Engineer: The target is a DUF3889 domain-containing protein from Bacillaceae: MKKWIFFLTLLYGLTFSPVSFLSEAQAVSQKAWEDVAVNETKKRYPLSQVLFSQKIWDNSKKDITVKQYRLTLREGMEDFAVYTTITYDSSTGEIKKVQVIPEA

The starting design is an 86-residue minibinder: NDPNEEELGTAVFKVDDDHRLIVNMLVYEDIREVSYMVWRRGGPPPELSKFVESKTNLVEEIFEFDGKKYRFIADLKNLTAEFEQL

The predicted pose of the binder on its target:
Amino acid sequence: MKKWIFFLTLLYGLTFSPVSFLSEAQAVSQKAWEDVAVNETKKRYPLSQVLFSQKIWDNSKKDITVKQYRLTLREGMEDFAVYTTITYDSSTGEIKKVQVIPEA
Amino acid sequence: NDPNEEELGTAVFKVDDDHRLIVNMLVYEDIREVSYMVWRRGGPPPELSKFVESKTNLVEEIFEFDGKKYRFIADLKNLTAEFEQL
Repeated sequence: MKKWIFFLTLLYGLTFSPVSFLSEAQAVSQKAWEDVAVNETKKRYPLSQVLFSQKIWDNSKKDITVKQYRLTLREGMEDFAVYTTITYDSSTGEIKKVQVIPEA
Repeated sequence: NDPNEEELGTAVFKVDDDHRLIVNMLVYEDIREVSYMVWRRGGPPPELSKFVESKTNLVEEIFEFDGKKYRFIADLKNLTAEFEQL
């Protein structure tokens, strides 16, 4: 009786966590902006392959958000990095500006 | 260039073979901010990261990295910067 009740309580608590839903929505949003940075970078370097990406700055002020990524690219036999910065409206997601700057 | 739009500028400078200074300049309404980082190429989080608010369009910063002193001047009107080792 007591062991069975304990077992049911554990199962019940695991199935109704709203926190899991919110975490998944945030993770999808972060990946989406990284994908935007990759795609915008490939528009400037259409022959390149993106080897990896790393978010280096994330800043929100009032109704504007800035996300900046360091991307490692391979074009032919050369590896190099760029800094891709996306500025967008925080409430709508409308992109206002994209910059791609070689690391040099 | 619309002076009433959100303005972001980024300048990247070589500190040494393995490090870059990134200067981010943001002008939006009454906000004038400079965020700067010294980033190791391919490495972990920045080795230096600082933030400056300004009431003017000119920001001068002097910082020390790896025993050497450096200076940058950010022009928030033109969204450009200059950098030198002292």

Where do they meet?

Analyst: The binder's first three strands and nearby loops lie against target strands bearing W57, V66, Q68 and Y83, with K61, K62 and K96 toward one end of the site. Every structure and effect on binding here is computed, not measured.

Engineer: The binder's I22, on strand 2, rests on the target's Y83, and its loop residue R41 pairs with E103 near R70. Is I to F at position 22, with R to Y at 41, expected to enhance or reduce affinity?

Analyst: It is expected to reduce it sharply. No reliable bound arrangement emerges. Crowding at Y83 or losing the salt bridge could be responsible, but the two effects cannot be separated.

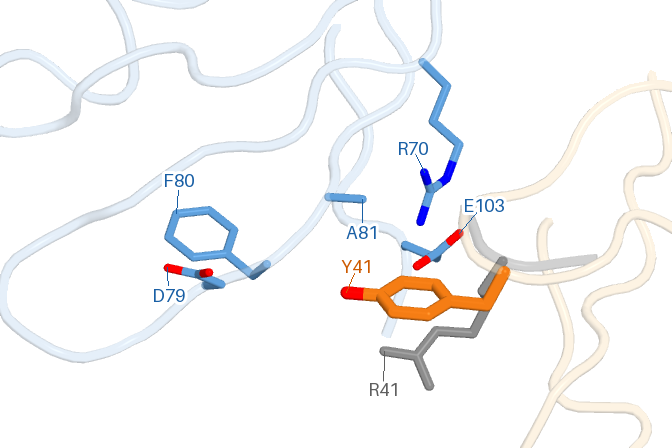
R to Y at position 41, with the old side chain gray, the new one orange and target residues, including R70 and E103, blue. Throughout, dashed lines are the polar contacts of just the one model drawn; the text follows the consensus of the predictions, so the two can differ.

Engineer: The binder's E7, on strand 1, grazes the target's K97, and loop residue D30 pairs with K62. Does it attach better with E to D at position 7 and D to I at 30?

Analyst: No, it is predicted to attach far less well than the start, and cannot be placed with confidence. Removing an acid beside K62 may contribute.

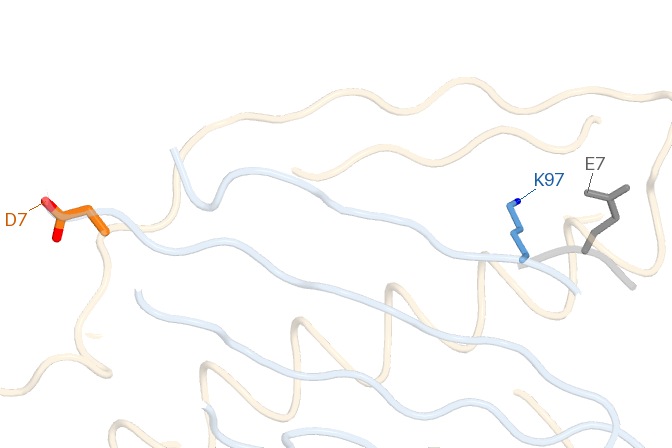
E to D at position 7 near target K97, overlaid on the earlier pose.

Engineer: The binder's L8, on strand 1, touches the target's W57, V66 and T85, with a backbone hydrogen bond to K97. How would L to V at position 8 change engagement?

Analyst: It greatly strengthens predicted engagement, and this design becomes the current lead. Valine keeps W57, V66 and the backbone bond but leaves T85. Its short, beta-branched side chain favors strands and probably fits this space more easily.

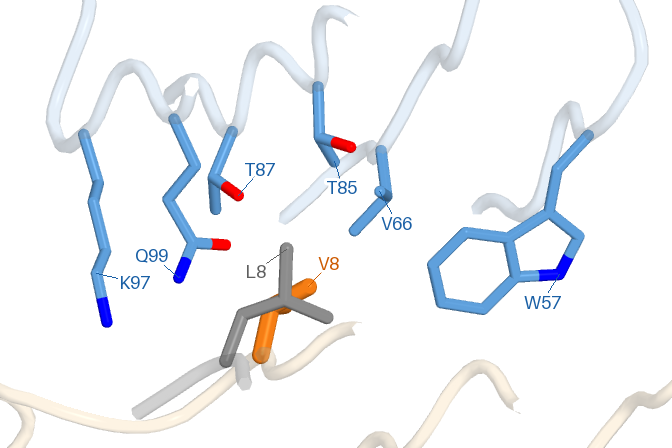
L to V at position 8, with target W57, V66, T85 and K97.

Engineer: On strand 2, the binder's N24 lies against the target's W57 and hydrogen-bonds to Q68. Should N to M at position 24 raise or lower affinity?

Analyst: It is expected to lower it relative to the current lead. Methionine touches both residues but loses the hydrogen bond, which nonpolar contact apparently cannot replace.

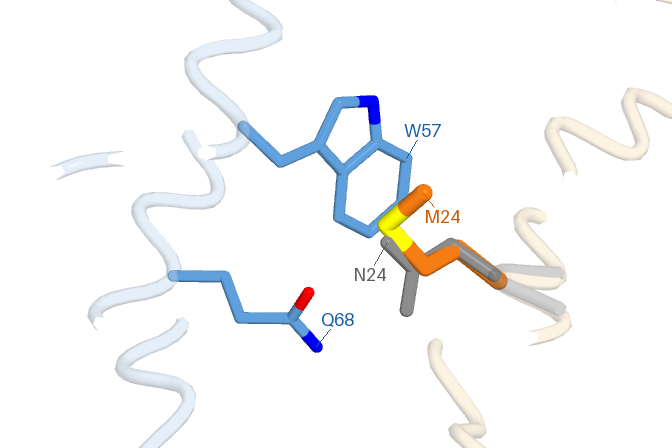
N to M at position 24, with target W57 and Q68.

Engineer: The binder's E33, on strand 3, has a hydrogen bond to the target's N59 and a salt bridge to K61. Does E to Q at position 33 improve attachment?

Analyst: No, predicted attachment is much poorer. Glutamine keeps the bond to N59 but loses the salt bridge, and the binder's Y28 loses packing against K61 and D63. The two side chains are similar in shape, so charge is the likely difference.

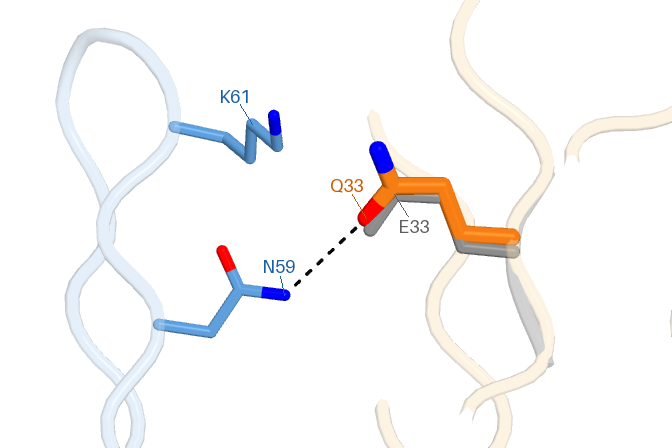
E to Q at position 33, with target N59 and K61.

Engineer: On the same strand, the binder's M37 contacts the target's I56. What would M to L at position 37 do to engagement?

Analyst: Modelled engagement is about unchanged, so methionine stays. Leucine only brushes I56, while contacts with the target's K61 and K62 appear elsewhere and may compensate.

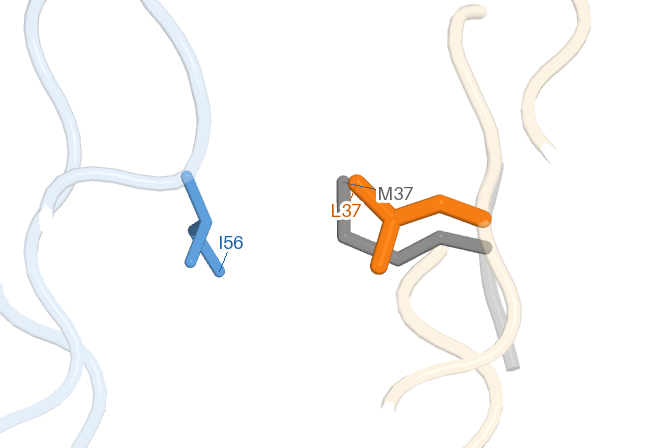
M to L at position 37, with target I56.

Engineer: In the current lead, E7 has no steady partner, and M25 on strand 2 just reaches the target's W57. Would E to W at position 7, with M to D at 25, enhance or reduce affinity?

Analyst: A large reduction is expected, with no dependable pose. Aspartate suits strands poorly and might disturb the binder's sheet, though the bulky tryptophan could also be at fault.

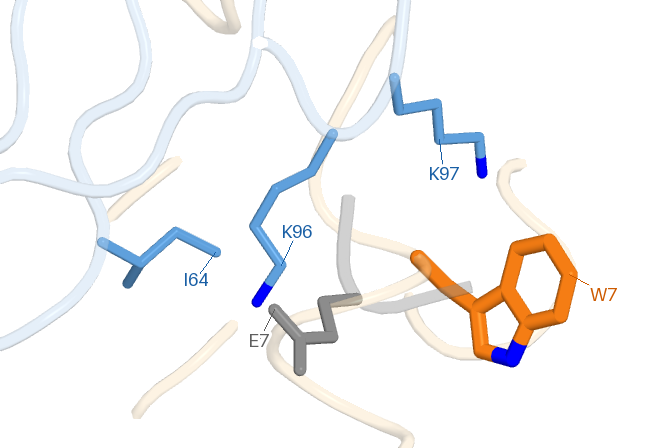
E to W at position 7 near target I64, K96 and K97, overlaid on the earlier pose.

Engineer: Does the binder attach better with N to E at position 24 and I to A at 31? Its N24 meets the target's W57 and Q68, while I31, on strand 3, has no lasting contact.

Analyst: No, it is predicted to attach much less well. Glutamate stays against W57 without bonding to Q68, alanine makes no contact, and the binder's Y28 loses its hold on the target's D63. The missing Q68 bond is again a suspect, though the alanine may contribute.

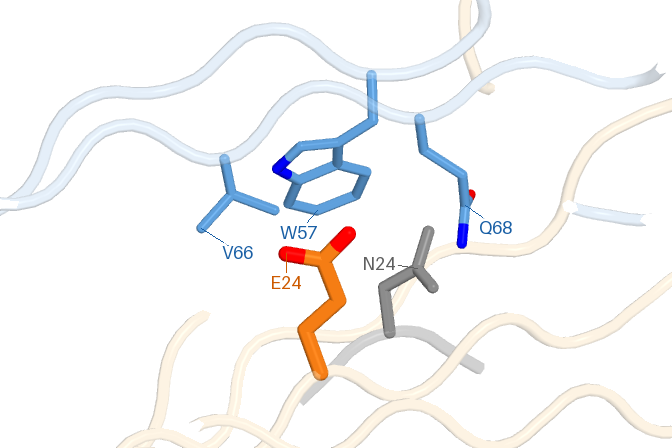
N to E at position 24, with target W57, V66 and Q68.

Engineer: How would E to M at position 33 affect engagement, given the glutamate's bonds to the target's N59 and K61?

Analyst: It greatly weakens computed engagement. Methionine lies against both but supplies neither polar interaction. Together with the glutamine result, this suggests that K61 needs a negative partner here.

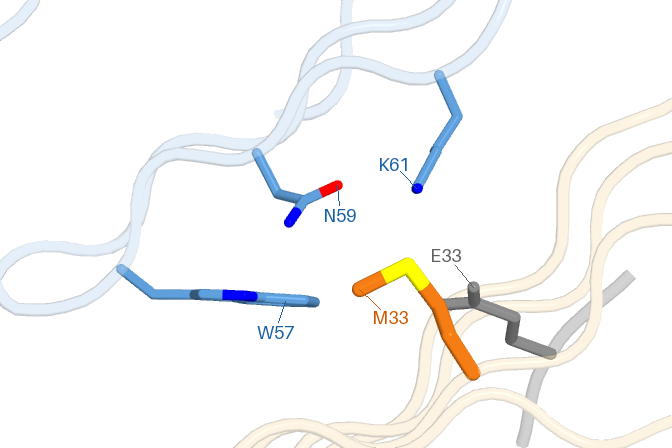
E to M at position 33, with target W57, N59 and K61.

Engineer: The binder's Y28, on strand 2, touches the target's K61, D63 and I64 and hydrogen-bonds to D63. Its W39, on strand 3, covers Q54 and I56. Should Y to F at position 28, with W to Y at 39, raise or lower affinity?

Analyst: It is expected to do neither, and the current lead stands. Phenylalanine keeps the packing without the hydrogen bond, and tyrosine keeps I56. Other aromatic rings seem adequate, at least as a pair.

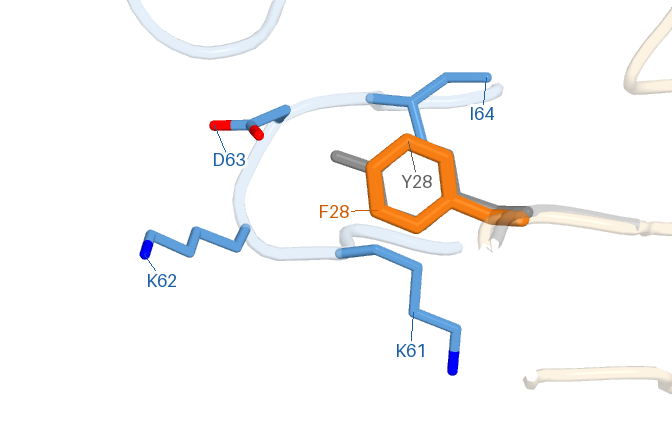
Y to F at position 28, with target K61, K62, D63 and I64.

Engineer: Does I to W at position 22, where isoleucine meets the target's Y83, make the binder attach better?

Analyst: No, predicted attachment is far worse. Tryptophan still touches Y83, while the binder's R41 stops packing against the target's E103. The large ring may fit awkwardly, but the contacts hardly explain so large a drop.

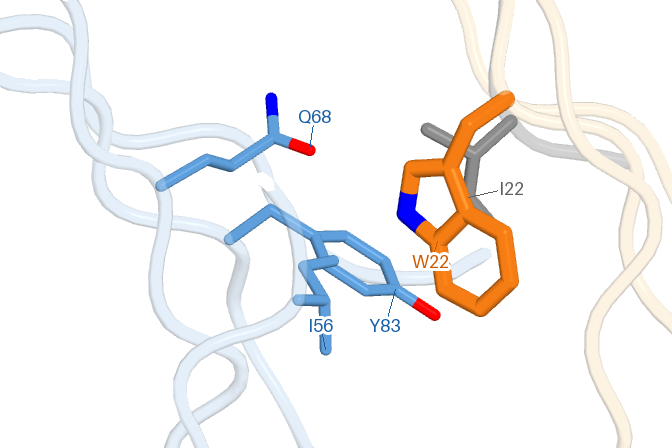
I to W at position 22, with target I56, Q68 and Y83.

Engineer: The binder's V8 contacts the target's W57, V66 and K97, and its W39 contacts Q54 and I56. How would V to M at position 8 and W to S at 39 change engagement?

Analyst: They severely weaken predicted engagement, leaving the binder's placement uncertain. A longer chain at 8 and a missing ring at 39 are both plausible causes.

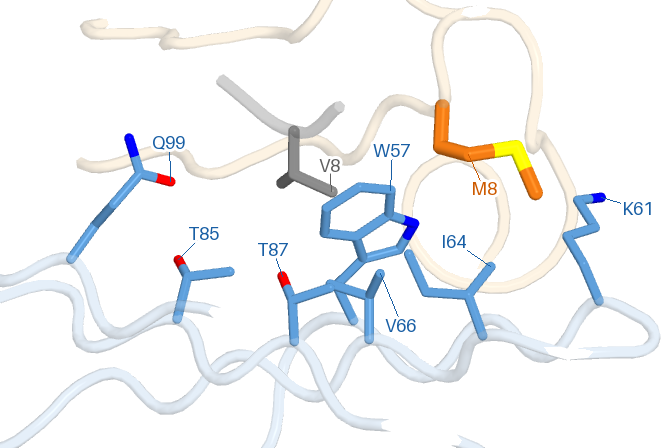
V to M at position 8 near target W57, V66 and T85, overlaid on the earlier pose.

Engineer: The binder's loop residue E29 sits near a like charge, the target's D63. Is G in its place, E to G at position 29, expected to enhance or reduce affinity?

Analyst: Neither is expected, so the current lead is kept. Glycine has no steady contact, and the binder's Y28 gains a hydrogen bond to the D63 backbone. Any repulsion removed seems minor.

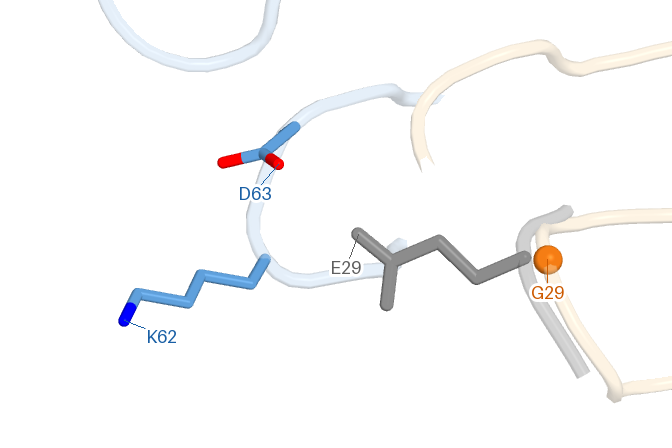
E to G at position 29, with target K62 and D63.

Engineer: The binder's E6, in the loop before strand 1, has no stable target contact in the current lead. Does E to P at position 6 improve attachment?

Analyst: Yes, it is predicted to attach better, and this becomes the current lead, retaining V8. Proline nestles against the target's I64, T87 and K96, and the binder's E5 pairs with K96, although V8 loses its backbone bond to K97. The ring probably adds nonpolar contact while stiffening the loop.

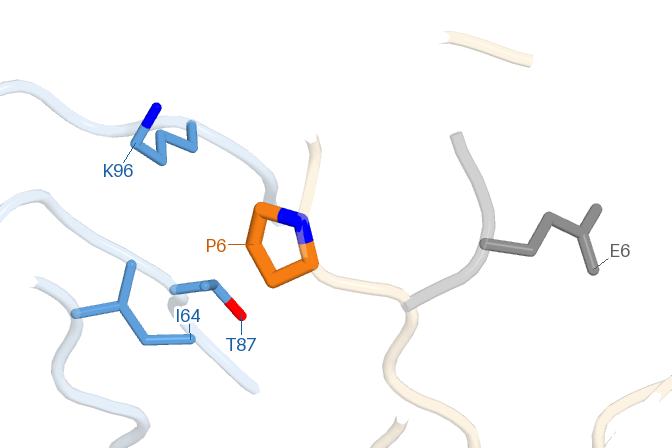
E to P at position 6 near target I64, T87 and K96, with the old binder overlaid on the new pose.

Engineer: The binder's H19, on strand 2, and E47, on strand 4, have no regular target partners. What would H to Q at position 19 and E to Q at 47 do to engagement?

Analyst: They leave modelled engagement about the same and are not kept. Neither glutamine finds a partner, which probably explains the tolerance.

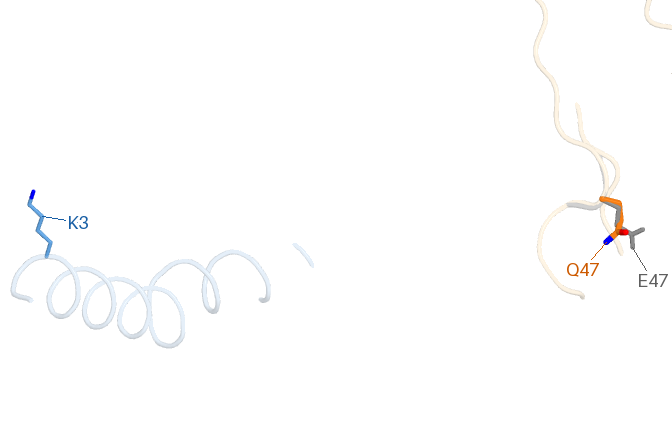
E to Q at position 47, with target K3.

Engineer: The binder's I31 now rests on the target's K61 and K62, while loop residue P45 has no steady contact. Should I to K at position 31, with P to I at 45, raise or lower affinity?

Analyst: It is expected to lower it greatly. Neither new residue holds the target, and the binder's E5 and P6 both lose K96. A lysine facing lysines may be repelled, though replacing the proline could also matter.

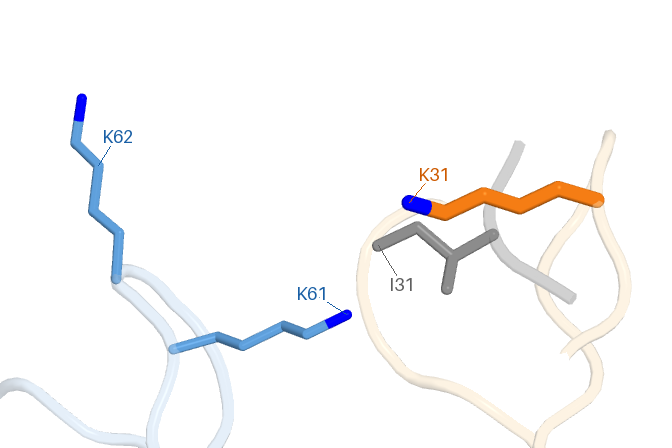
I to K at position 31, with target K61 and K62.

Engineer: Does the binder attach better after H to M at position 19, where histidine lacks a target partner?

Analyst: No, predicted attachment is about as before, and histidine stays. Methionine also makes no steady contact, consistent with a position outside the interface.

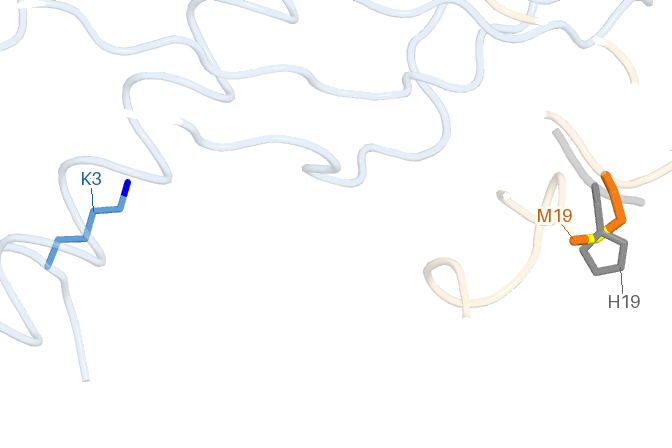
H to M at position 19, with target K3.

Engineer: In the current lead, E29 touches and forms a salt bridge with the target's K62, still near D63, and P45 remains free of the target. How would E to G at position 29 and P to E at 45 change engagement?

Analyst: They strengthen predicted engagement, and both enter the current lead. Neither new residue contacts the target steadily, but the binder's S35 and G43 gain hydrogen bonds to the target's W57 and Q54, respectively, and its M37 meets W57. The altered loops may let strand 3 settle better. Glycine alone is neutral in an earlier background, so neither substitution can take sole credit.

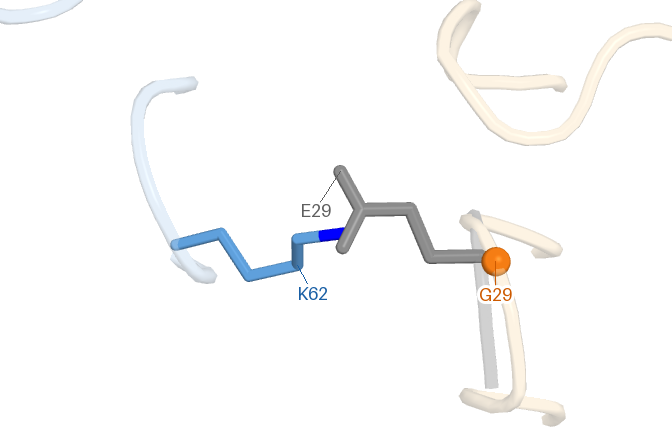
E to G at position 29, with target K62.

Engineer: The binder's I22 touches the target's Y83, and its N24 meets W57 and Q68. Would I to E at position 22, with N to S at 24, enhance or reduce affinity?

Analyst: A large reduction is expected. Glutamate still touches Y83 and bonds to Q68, while serine preserves both of asparagine's contacts. The hydrogen bond from the binder's S35 to W57 disappears. Partly burying a charge may be costly, but the substitutions' shares are unresolved.

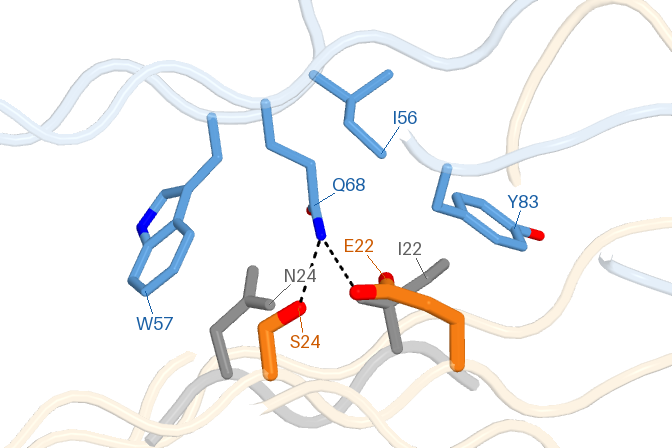
I to E at position 22 and N to S at 24, with target I56, W57, Q68 and Y83.

Engineer: Which design is best overall?

Analyst: The one combining E to P at position 6, L to V at 8, E to G at 29 and P to E at 45. It is predicted to bind far better than the start, with a confidently modelled interface.

Its sequence is: NDPNEPEVGTAVFKVDDDHRLIVNMLVYGDIREVSYMVWRRGGPEPELSKFVESKTNLVEEIFEFDGKKYRFIADLKNLTAEFEQL

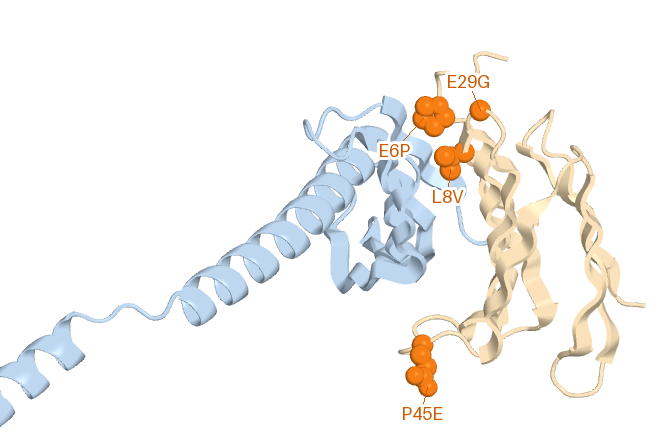
The final complex, with the target pale blue, the binder pale orange and side chains that differ from the start as orange spheres.

Engineer: What does this target want from a binder?

Analyst: The predictions favor compact nonpolar residues at three binder positions: proline at 6 against the target's I64, T87 and K96, valine at 8 against V66, and isoleucine at 22 against Y83. They also favor asparagine at 24, hydrogen-bonding to Q68 beside W57, and a negative charge at 33 for K61. Aromatic rings at binder positions 28 and 39 cover the target's I64 and I56, with some latitude in ring type, and glycine at 29 with glutamate at 45 seems to help indirectly.

They disfavor a longer side chain at 8, tryptophan at 22, trading the hydrogen bond at 24 for nonpolar contact, and neutralizing 33. An acid at 22 and a lysine at 31 also look risky, though that evidence comes only from paired substitutions.